# Substitutions in a minibinder against a helix-turn-helix domain

The surface covered by this binder comprised an exposed strand, the largely hydrophobic helical face beside it, and the amino-terminal segment of a helix-turn-helix domain protein from Micrococcales. All structures and outcomes described here came from model predictions, and none from experiment.

Target sequence: MLTTVRELGAALRDARRASGLSQEALAERAGVSRPWLSRLETAANPGAELRKVLDVLTALGLAVKLGPSPKPAFDDDTDPFADMFGDQT

Starting minibinder, 94 residues: SSYESYSMELIPLEEAKEYLKNKNPPPYLVVDAEQYENFDEVVKEILKALAESEEYPESLREQAKKILEEGDDLKFFELLANNPEFLKEVIKIL

Predicted structure:
């Protein structure tokens, strides 16, 4: 579950590592520079072009989905009792 | 909560293409590389409309202006994840 560019960059890095790819290898496949990719993965790339991000994701076999997050059973965080259940929740 | 949380997810391209074929998965915006050029154009138009619209809160309009000025298009996804009512409108457009 991702709500920030920082979290997206971390998930991208995790996916790259899970695929066994170095930053250099992925960057070459996606048509971006390695420093650009490194900055994306650490959210230090505030000018990252959306099409380049999508190209990196495609090189990893991925796409972006936005909408309601399917939550496994953590505690419900809408329960007004959450503060009162600090030791149980 | 009935208001679960809205987020981005990275999903397999095969799953994304399945969503894009299905005209009825309305609560999700799905973006893959086959649509990145079209999506870039739509994103710019959406942000411009948002920045100039008096129908939306000033804080949201300021965020849209920042994204356009800085060229930080990835923040569009962040904007959507944090503004579910706006995301729902964008899904209707796309």
């Amino acid at each position: 579950m991702l709500t920030t560019v920082r979290e997206l960059g971390a998930a991208l890095r995790d996916a790259r590592r899970a695929s066994g790819l170095s930053q250099e290898a992925l960057a070459e496949r996606a048509g971006v520079s390695r420093p650009w990719l490194s900055r994306l993965e650490t959210a230090a790339n505030p000018g990252a072009e959306l099409r380049k991000v999508l190209d990196v994701l495609t090189a990893l076999g991925l796409a972006v989905k936005l909408g309601p997050s399917p939550k496994p059973a953590f505690d419900d965080d809408t329960d007004p009792f959450a503060d009162m259940f600090g030791d149980q929740t | 909560s009935s208001y679960e949380s809205y987020s981005m997810e990275l999903i397999p391209l095969e799953e994304a293409k399945e969503y894009l074929k299905n005209k009825n998965p309305p609560p999700y915006l799905v973006v893959d590389a086959e649509q990145y050029e079209n999506f870039d154009e739509v994103v710019k138009e959406i942000l411009k409309a948002l920045a100039e619209s008096e129908e939306y809160p000033e804080s949201l309009r300021e965020q849209a202006k920042k994204i356009l000025e800085e060229g930080d298009d990835l923040k569009f996804f962040e904007l959507l994840a944090n503004n579910p009512e706006f995301l729902k409108e964008v899904i209707k457009i796309l």

Two binder strands paired with the target strand running from L62 to P68, while binder helices lay against target V5, L8, L50 and L66. Each step made substitutions in the parent, meaning the best design up to that point.

## 1. F39→R/L87→P

Binder F39 and L87, both in helices, rested on target L50 and L66, respectively. When binding to the target was assessed, the variant was predicted to bind far less strongly than the parent, and it was discarded.

R39 lay against target R51 and formed a salt bridge with target D55, while P87 made no lasting contact. The ion pair apparently could not repay the loss of hydrophobic packing, and proline may also have disturbed its helix. The two effects were not separated.

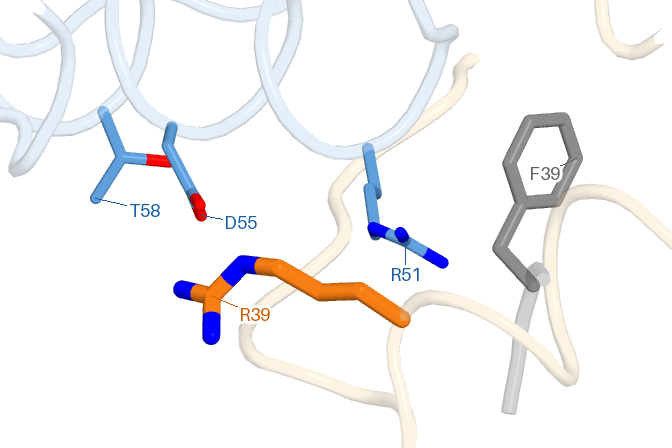
F39→R with target R51, D55 and T58, the old binder overlaid on the new pose, showing the old side chain in gray, the new in orange and target residues in blue. The close-ups each come from a single predicted structure, whose polar contacts are dashed; the text goes by what most predictions agree on, which may be fewer bonds.

## 2. L80→Q

Binder L80, in the fourth helix, sat against target L66. Predicted affinity diminished with this substitution, so the parent stood.

Q80 still reached that leucine, but offered a polar amide to a side chain that cannot hydrogen-bond. The cost of shielding the amide from water probably explained the decline. Nearby, binder L74 and K75 lost their contacts with target L8 and V5, respectively.

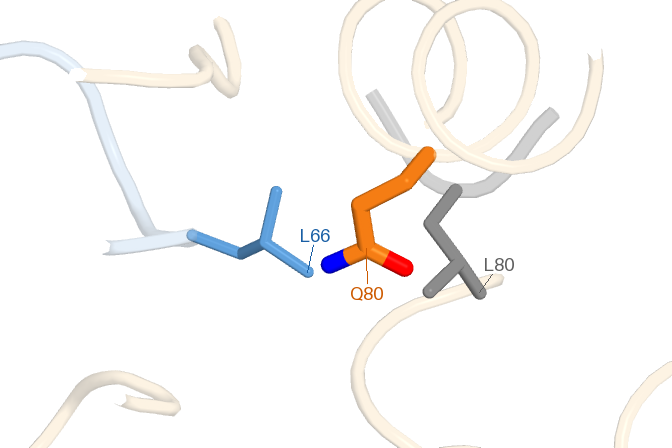
L80→Q beside target L66.

## 3. A33→P/Y36→A

Both binder residues lay in a loop, where A33 grazed target L54 and T58, and Y36 grazed target R51. On evaluation, the variant was predicted to bind about as strongly as the parent, which was kept.

P33 settled against target L54, L57 and A63, and A36 only brushed L54. Binder V31 meanwhile lost its packing on target L54, so contacts seemed to have been redistributed without net benefit.

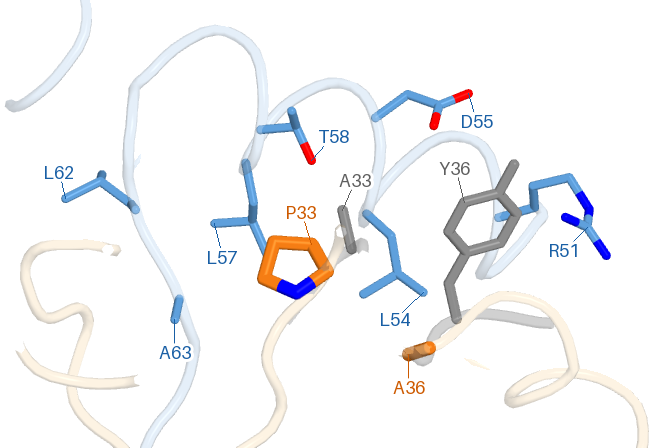
A33→P/Y36→A with target R51, L54, D55, L57, T58, L62 and A63.

## 4. S7→G/D32→S

Binder S7, in the first strand, touched target M1, hydrogen-bonded to target S69 and paired its backbone with target G67. Binder D32, in a loop, only skimmed target A63. The variant gained predicted affinity and became the new parent.

G7 kept only the backbone bond, and S32 lightly touched target L54 and A63. Binder E37 gained a backbone hydrogen bond to target R51. Glycine may have eased the strand pairing, or removing a charge near nonpolar residues may have helped, but neither substitution was tested alone.

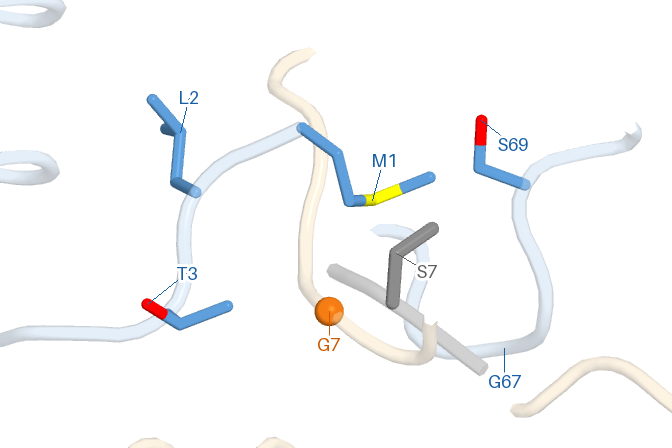
S7→G with target M1, L2, T3, G67 and S69.

## 5. G7→N

Binder G7 met the target only through its backbone bond with G67. The asparagine variant was predicted to bind the target less strongly than the parent, and glycine was retained.

N7 preserved that bond and touched target M1, as serine had. The extra contact evidently did not help, suggesting that this position preferred the small size or backbone freedom of glycine.

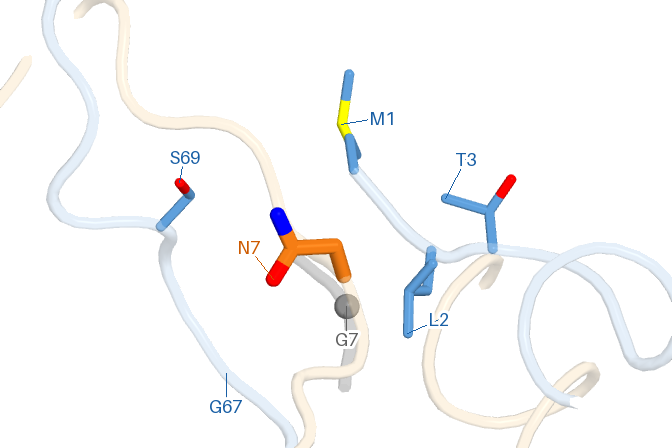
G7→N with target M1, L2, T3, G67 and S69.

## 6. S5→P/E9→A

Binder S5, in a loop, made a backbone bond with target S69. Binder E9, in the first strand, held target K65 by both a backbone bond and a salt bridge. Predicted affinity remained about level, and the parent was unchanged.

Both backbone bonds survived, P5 added packing on target S69, and A9 gave up the salt bridge. That ion pair was probably worth little, as is common for those exposed to water, although proline could have offset its loss.

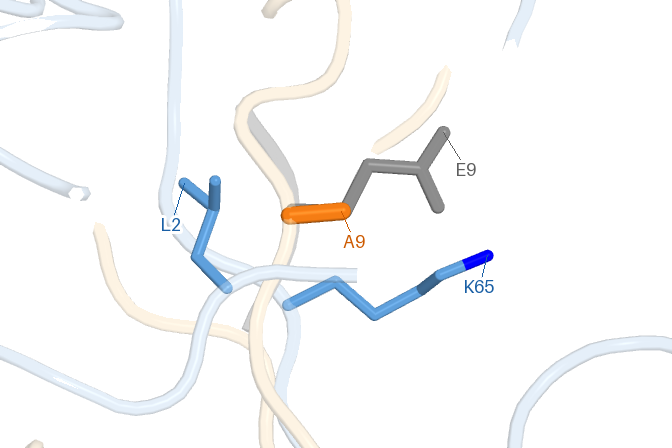
E9→A with target L2 and K65.

## 7. Y3→D

Binder Y3, in the amino-terminal loop, made only glancing contact with target P72. Once evaluated, this binder was expected to bind about as strongly as the parent and was not adopted.

D3 formed a salt bridge with target K71. At the fringe of the interface, competition from water probably left little to be gained from pairing charges.

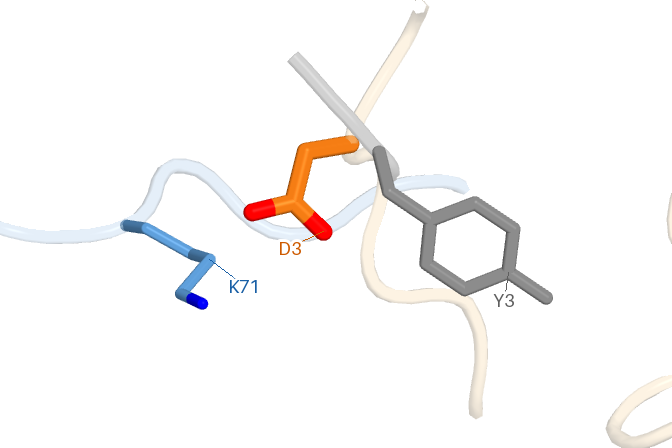
Y3→D beside target K71.

## 8. G71→Q/F77→Y

Binder G71, in a loop, lay just within reach of target G47, while binder F77, in the fourth helix, fitted against target L50, V64 and L66. The variant lost predicted affinity and was set aside.

Q71 only brushed target P46 and G47. Y77 kept the contact with target L66 but lost L50 and V64. A hydroxyl among these nonpolar side chains was a plausible cause, though replacing the flexible loop glycine may also have contributed.

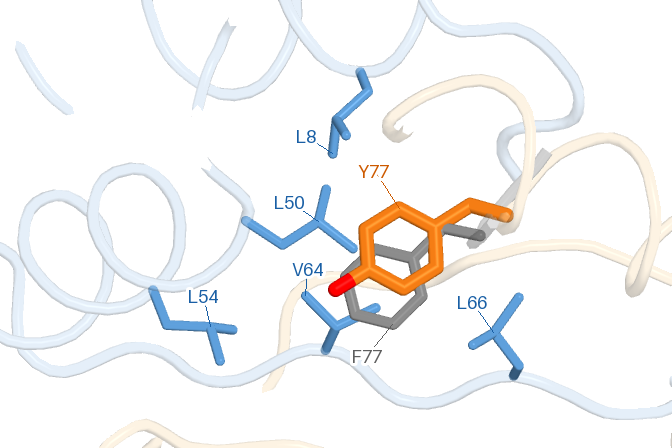
F77→Y with target L8, L50, L54, V64 and L66.

## 9. M8→F

Binder M8, in the first strand, made a backbone bond with target L2 and nestled among target L2, T3, T4, L8 and L66. The variant was predicted to bind the target about as strongly as the parent, so methionine stayed.

F8 kept all these contacts and also reached target V64, while binder N82 lost a hydrogen bond to the backbone of target T3. The site appeared to accept either large hydrophobic side chain.

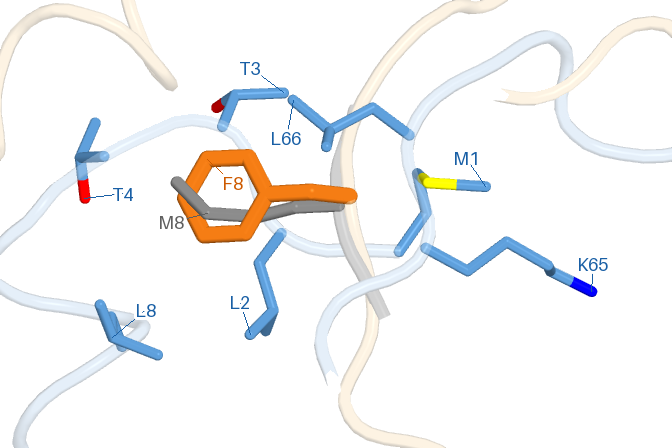
M8→F with target M1, L2, T3, T4, L8, K65 and L66.

## 10. V31→A

Binder V31, in the second strand, leaned on target L54 and paired its backbone with target V64. Modelled affinity fell below that of the parent, and the substitution was dropped.

A31 kept both interactions, but binder E37 and D40 lost their hydrogen bonds to target R51. Alanine probably filled the space beside target L54 less well, and it also favors strands less than valine does.

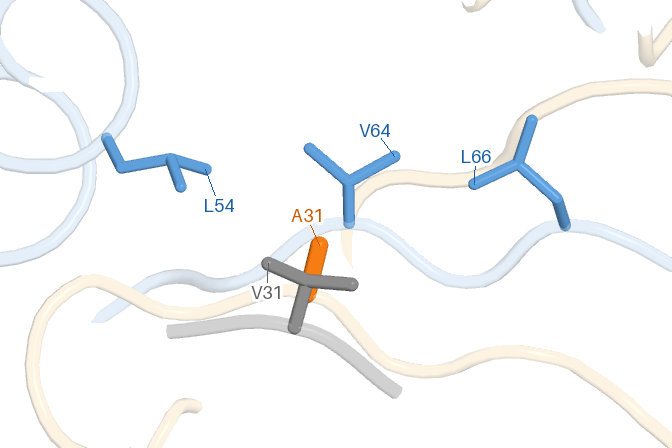
V31→A with target L54, V64 and L66.

## 11. E37→I/L74→I

Binder E37, in a loop, made a backbone hydrogen bond to target R51. Binder L74, in the fourth helix, covered target V5, L8 and V53. Evaluation predicted binding about as strong as that of the parent, which remained in place.

I37 had no persistent target contact, whereas I74 covered the same residues as leucine. Binder D40 lost its bond to the backbone of target R51, and binder D72 gained one to that of G47. The hydrophobic patch seemed to tolerate either isomer.

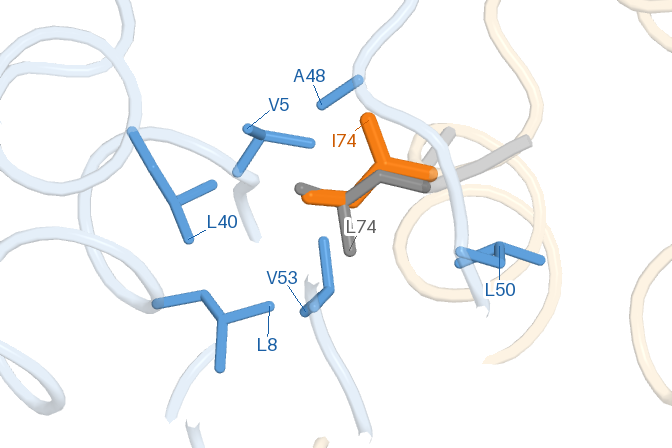
L74→I with target V5, L8, L40, A48, L50 and V53.

## 12. V31→F/F77→L

Binder V31 lay on target L54 and paired with target V64, while binder F77 contacted target L50, V64 and L66. This variant lost predicted affinity and was not carried forward.

F31 extended to target L66, but L77 no longer reached target V64. Binder Y28 and L29 also lost packing along the target's L66 to P68 stretch. The new ring may have crowded the strand, or the smaller residue at 77 may have left a gap.

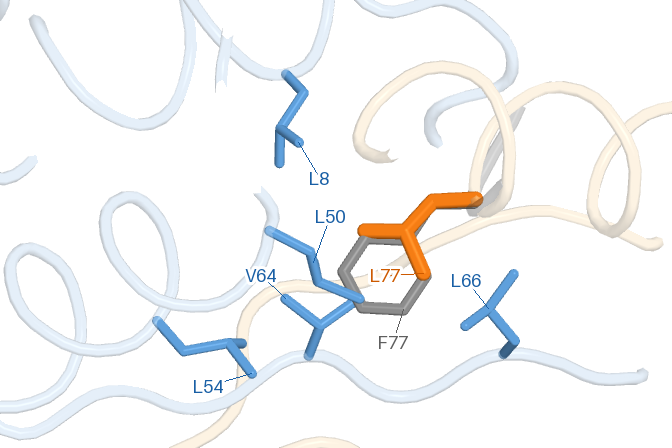
F77→L with target L8, L50, L54, V64 and L66.

## 13. V31→L

The side chain of binder V31 rested on target L54, with its backbone bonded to target V64. The leucine variant was predicted to bind the target more strongly than the parent, and it took over that role.

L31 kept the backbone bond and spanned target L54 and L66, while binder M8 gained contact with target V64. Leucine probably filled space that valine and alanine left open. Phenylalanine had reached the same leucines, but its pairing with F77→L prevented a clean comparison.

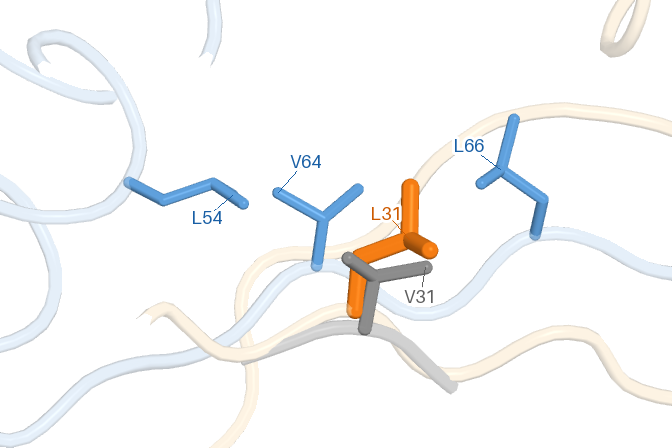
V31→L with target L54, V64 and L66.

## 14. F77→L

In the new parent, binder F77 lay against target L8. Predicted affinity declined with leucine in its place, so phenylalanine was kept.

L77 contacted target L50 instead, and binder M8 lost its packing on target T4 and L8. The larger ring probably supported this whole hydrophobic cluster. The result suggested that F77→L had also contributed to the outcome of step 12.

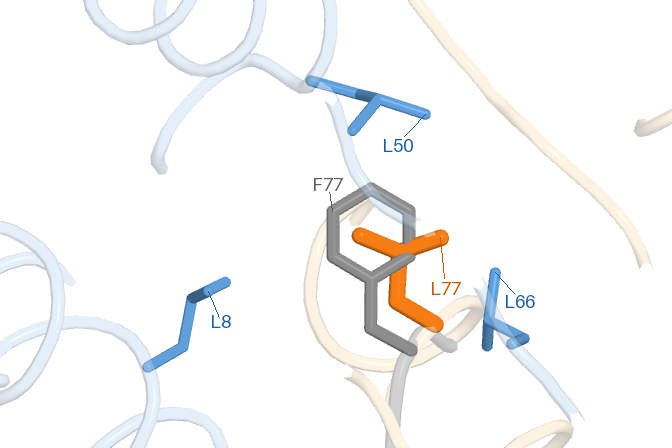
F77→L with target L8, L50 and L66.

## 15. F39→Y/D72→E

Binder F39 now touched target L50 and L54, and binder D72, in a loop, touched target P46. When evaluated, this binder was predicted to bind more weakly than the parent and was rejected.

E72 still met target P46, but Y39 kept only target L54. As with arginine in step 1, a more polar residue at 39 lost contact with target L50. This suggested a preference for a purely nonpolar side chain, although neither replacement was tested alone.

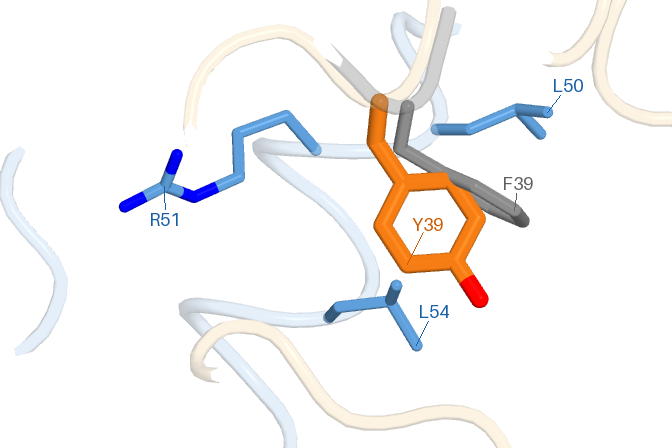
F39→Y with target L50, R51 and L54.

## 16. P57→S/A81→V

Binder P57, in a loop, had no stable contact with the target, and binder A81, in the fourth helix, grazed target L2, T3 and L66. The variant roughly kept its predicted affinity and did not displace the parent.

S57 likewise made no stable contact, while V81 packed against target T3 and L66. That gain may have been cancelled as binder N82 lost its bond to the backbone of target T3 and binder M8 lost contact with target L8.

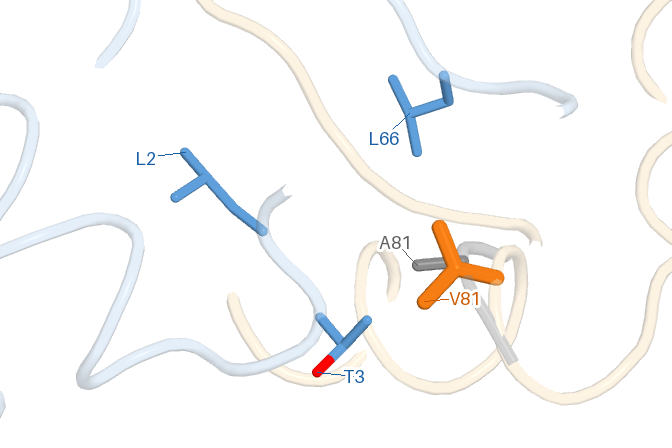
A81→V with target L2, T3 and L66.

## What the target favored

The best design came from step 13 and carried S7→G/V31→L/D32→S. It was predicted to bind far better than the starting design, and its interface was modelled with confidence.

Final sequence: SSYESYGMELIPLEEAKEYLKNKNPPPYLVLSAEQYENFDEVVKEILKALAESEEYPESLREQAKKILEEGDDLKFFELLANNPEFLKEVIKIL

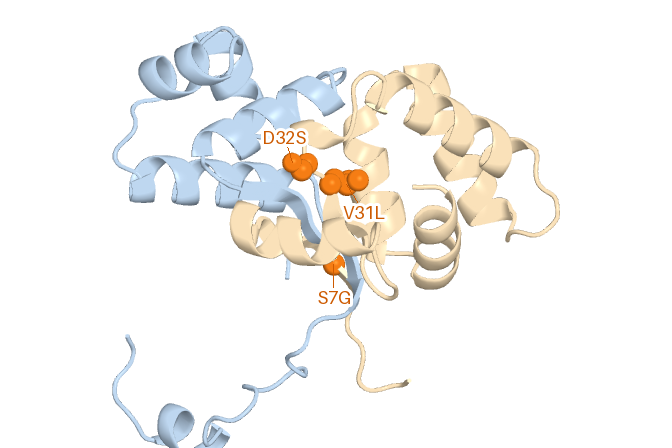
The final complex, with the target in pale blue, the binder in pale orange and side chains that differ from the start as orange spheres.

The predictions favored a binder that paired with the target strand from both sides, through the backbones of binder G7, E9 and I11 on one and L29 and L31 on the other. Glycine suited position 7 better than asparagine, and the gain was shared with serine at 32 in unknown proportion.

Around this pairing, the models favored nonpolar side chains of the right size: leucine at binder position 31 to span target L54 and L66, phenylalanine at 77 against target L8, leucine at 80 against target L66, and probably phenylalanine at 39 against target L50 and L54. Binder position 8 accepted methionine or phenylalanine, and 74 appeared to accept leucine or isoleucine.

The changes to avoid, according to these predictions, were smaller side chains at 31 or 77, polar groups within the hydrophobic patch and, possibly, proline in the helix at 87. Salt bridges at the rim brought no evident benefit and appeared to be no substitute for close hydrophobic packing.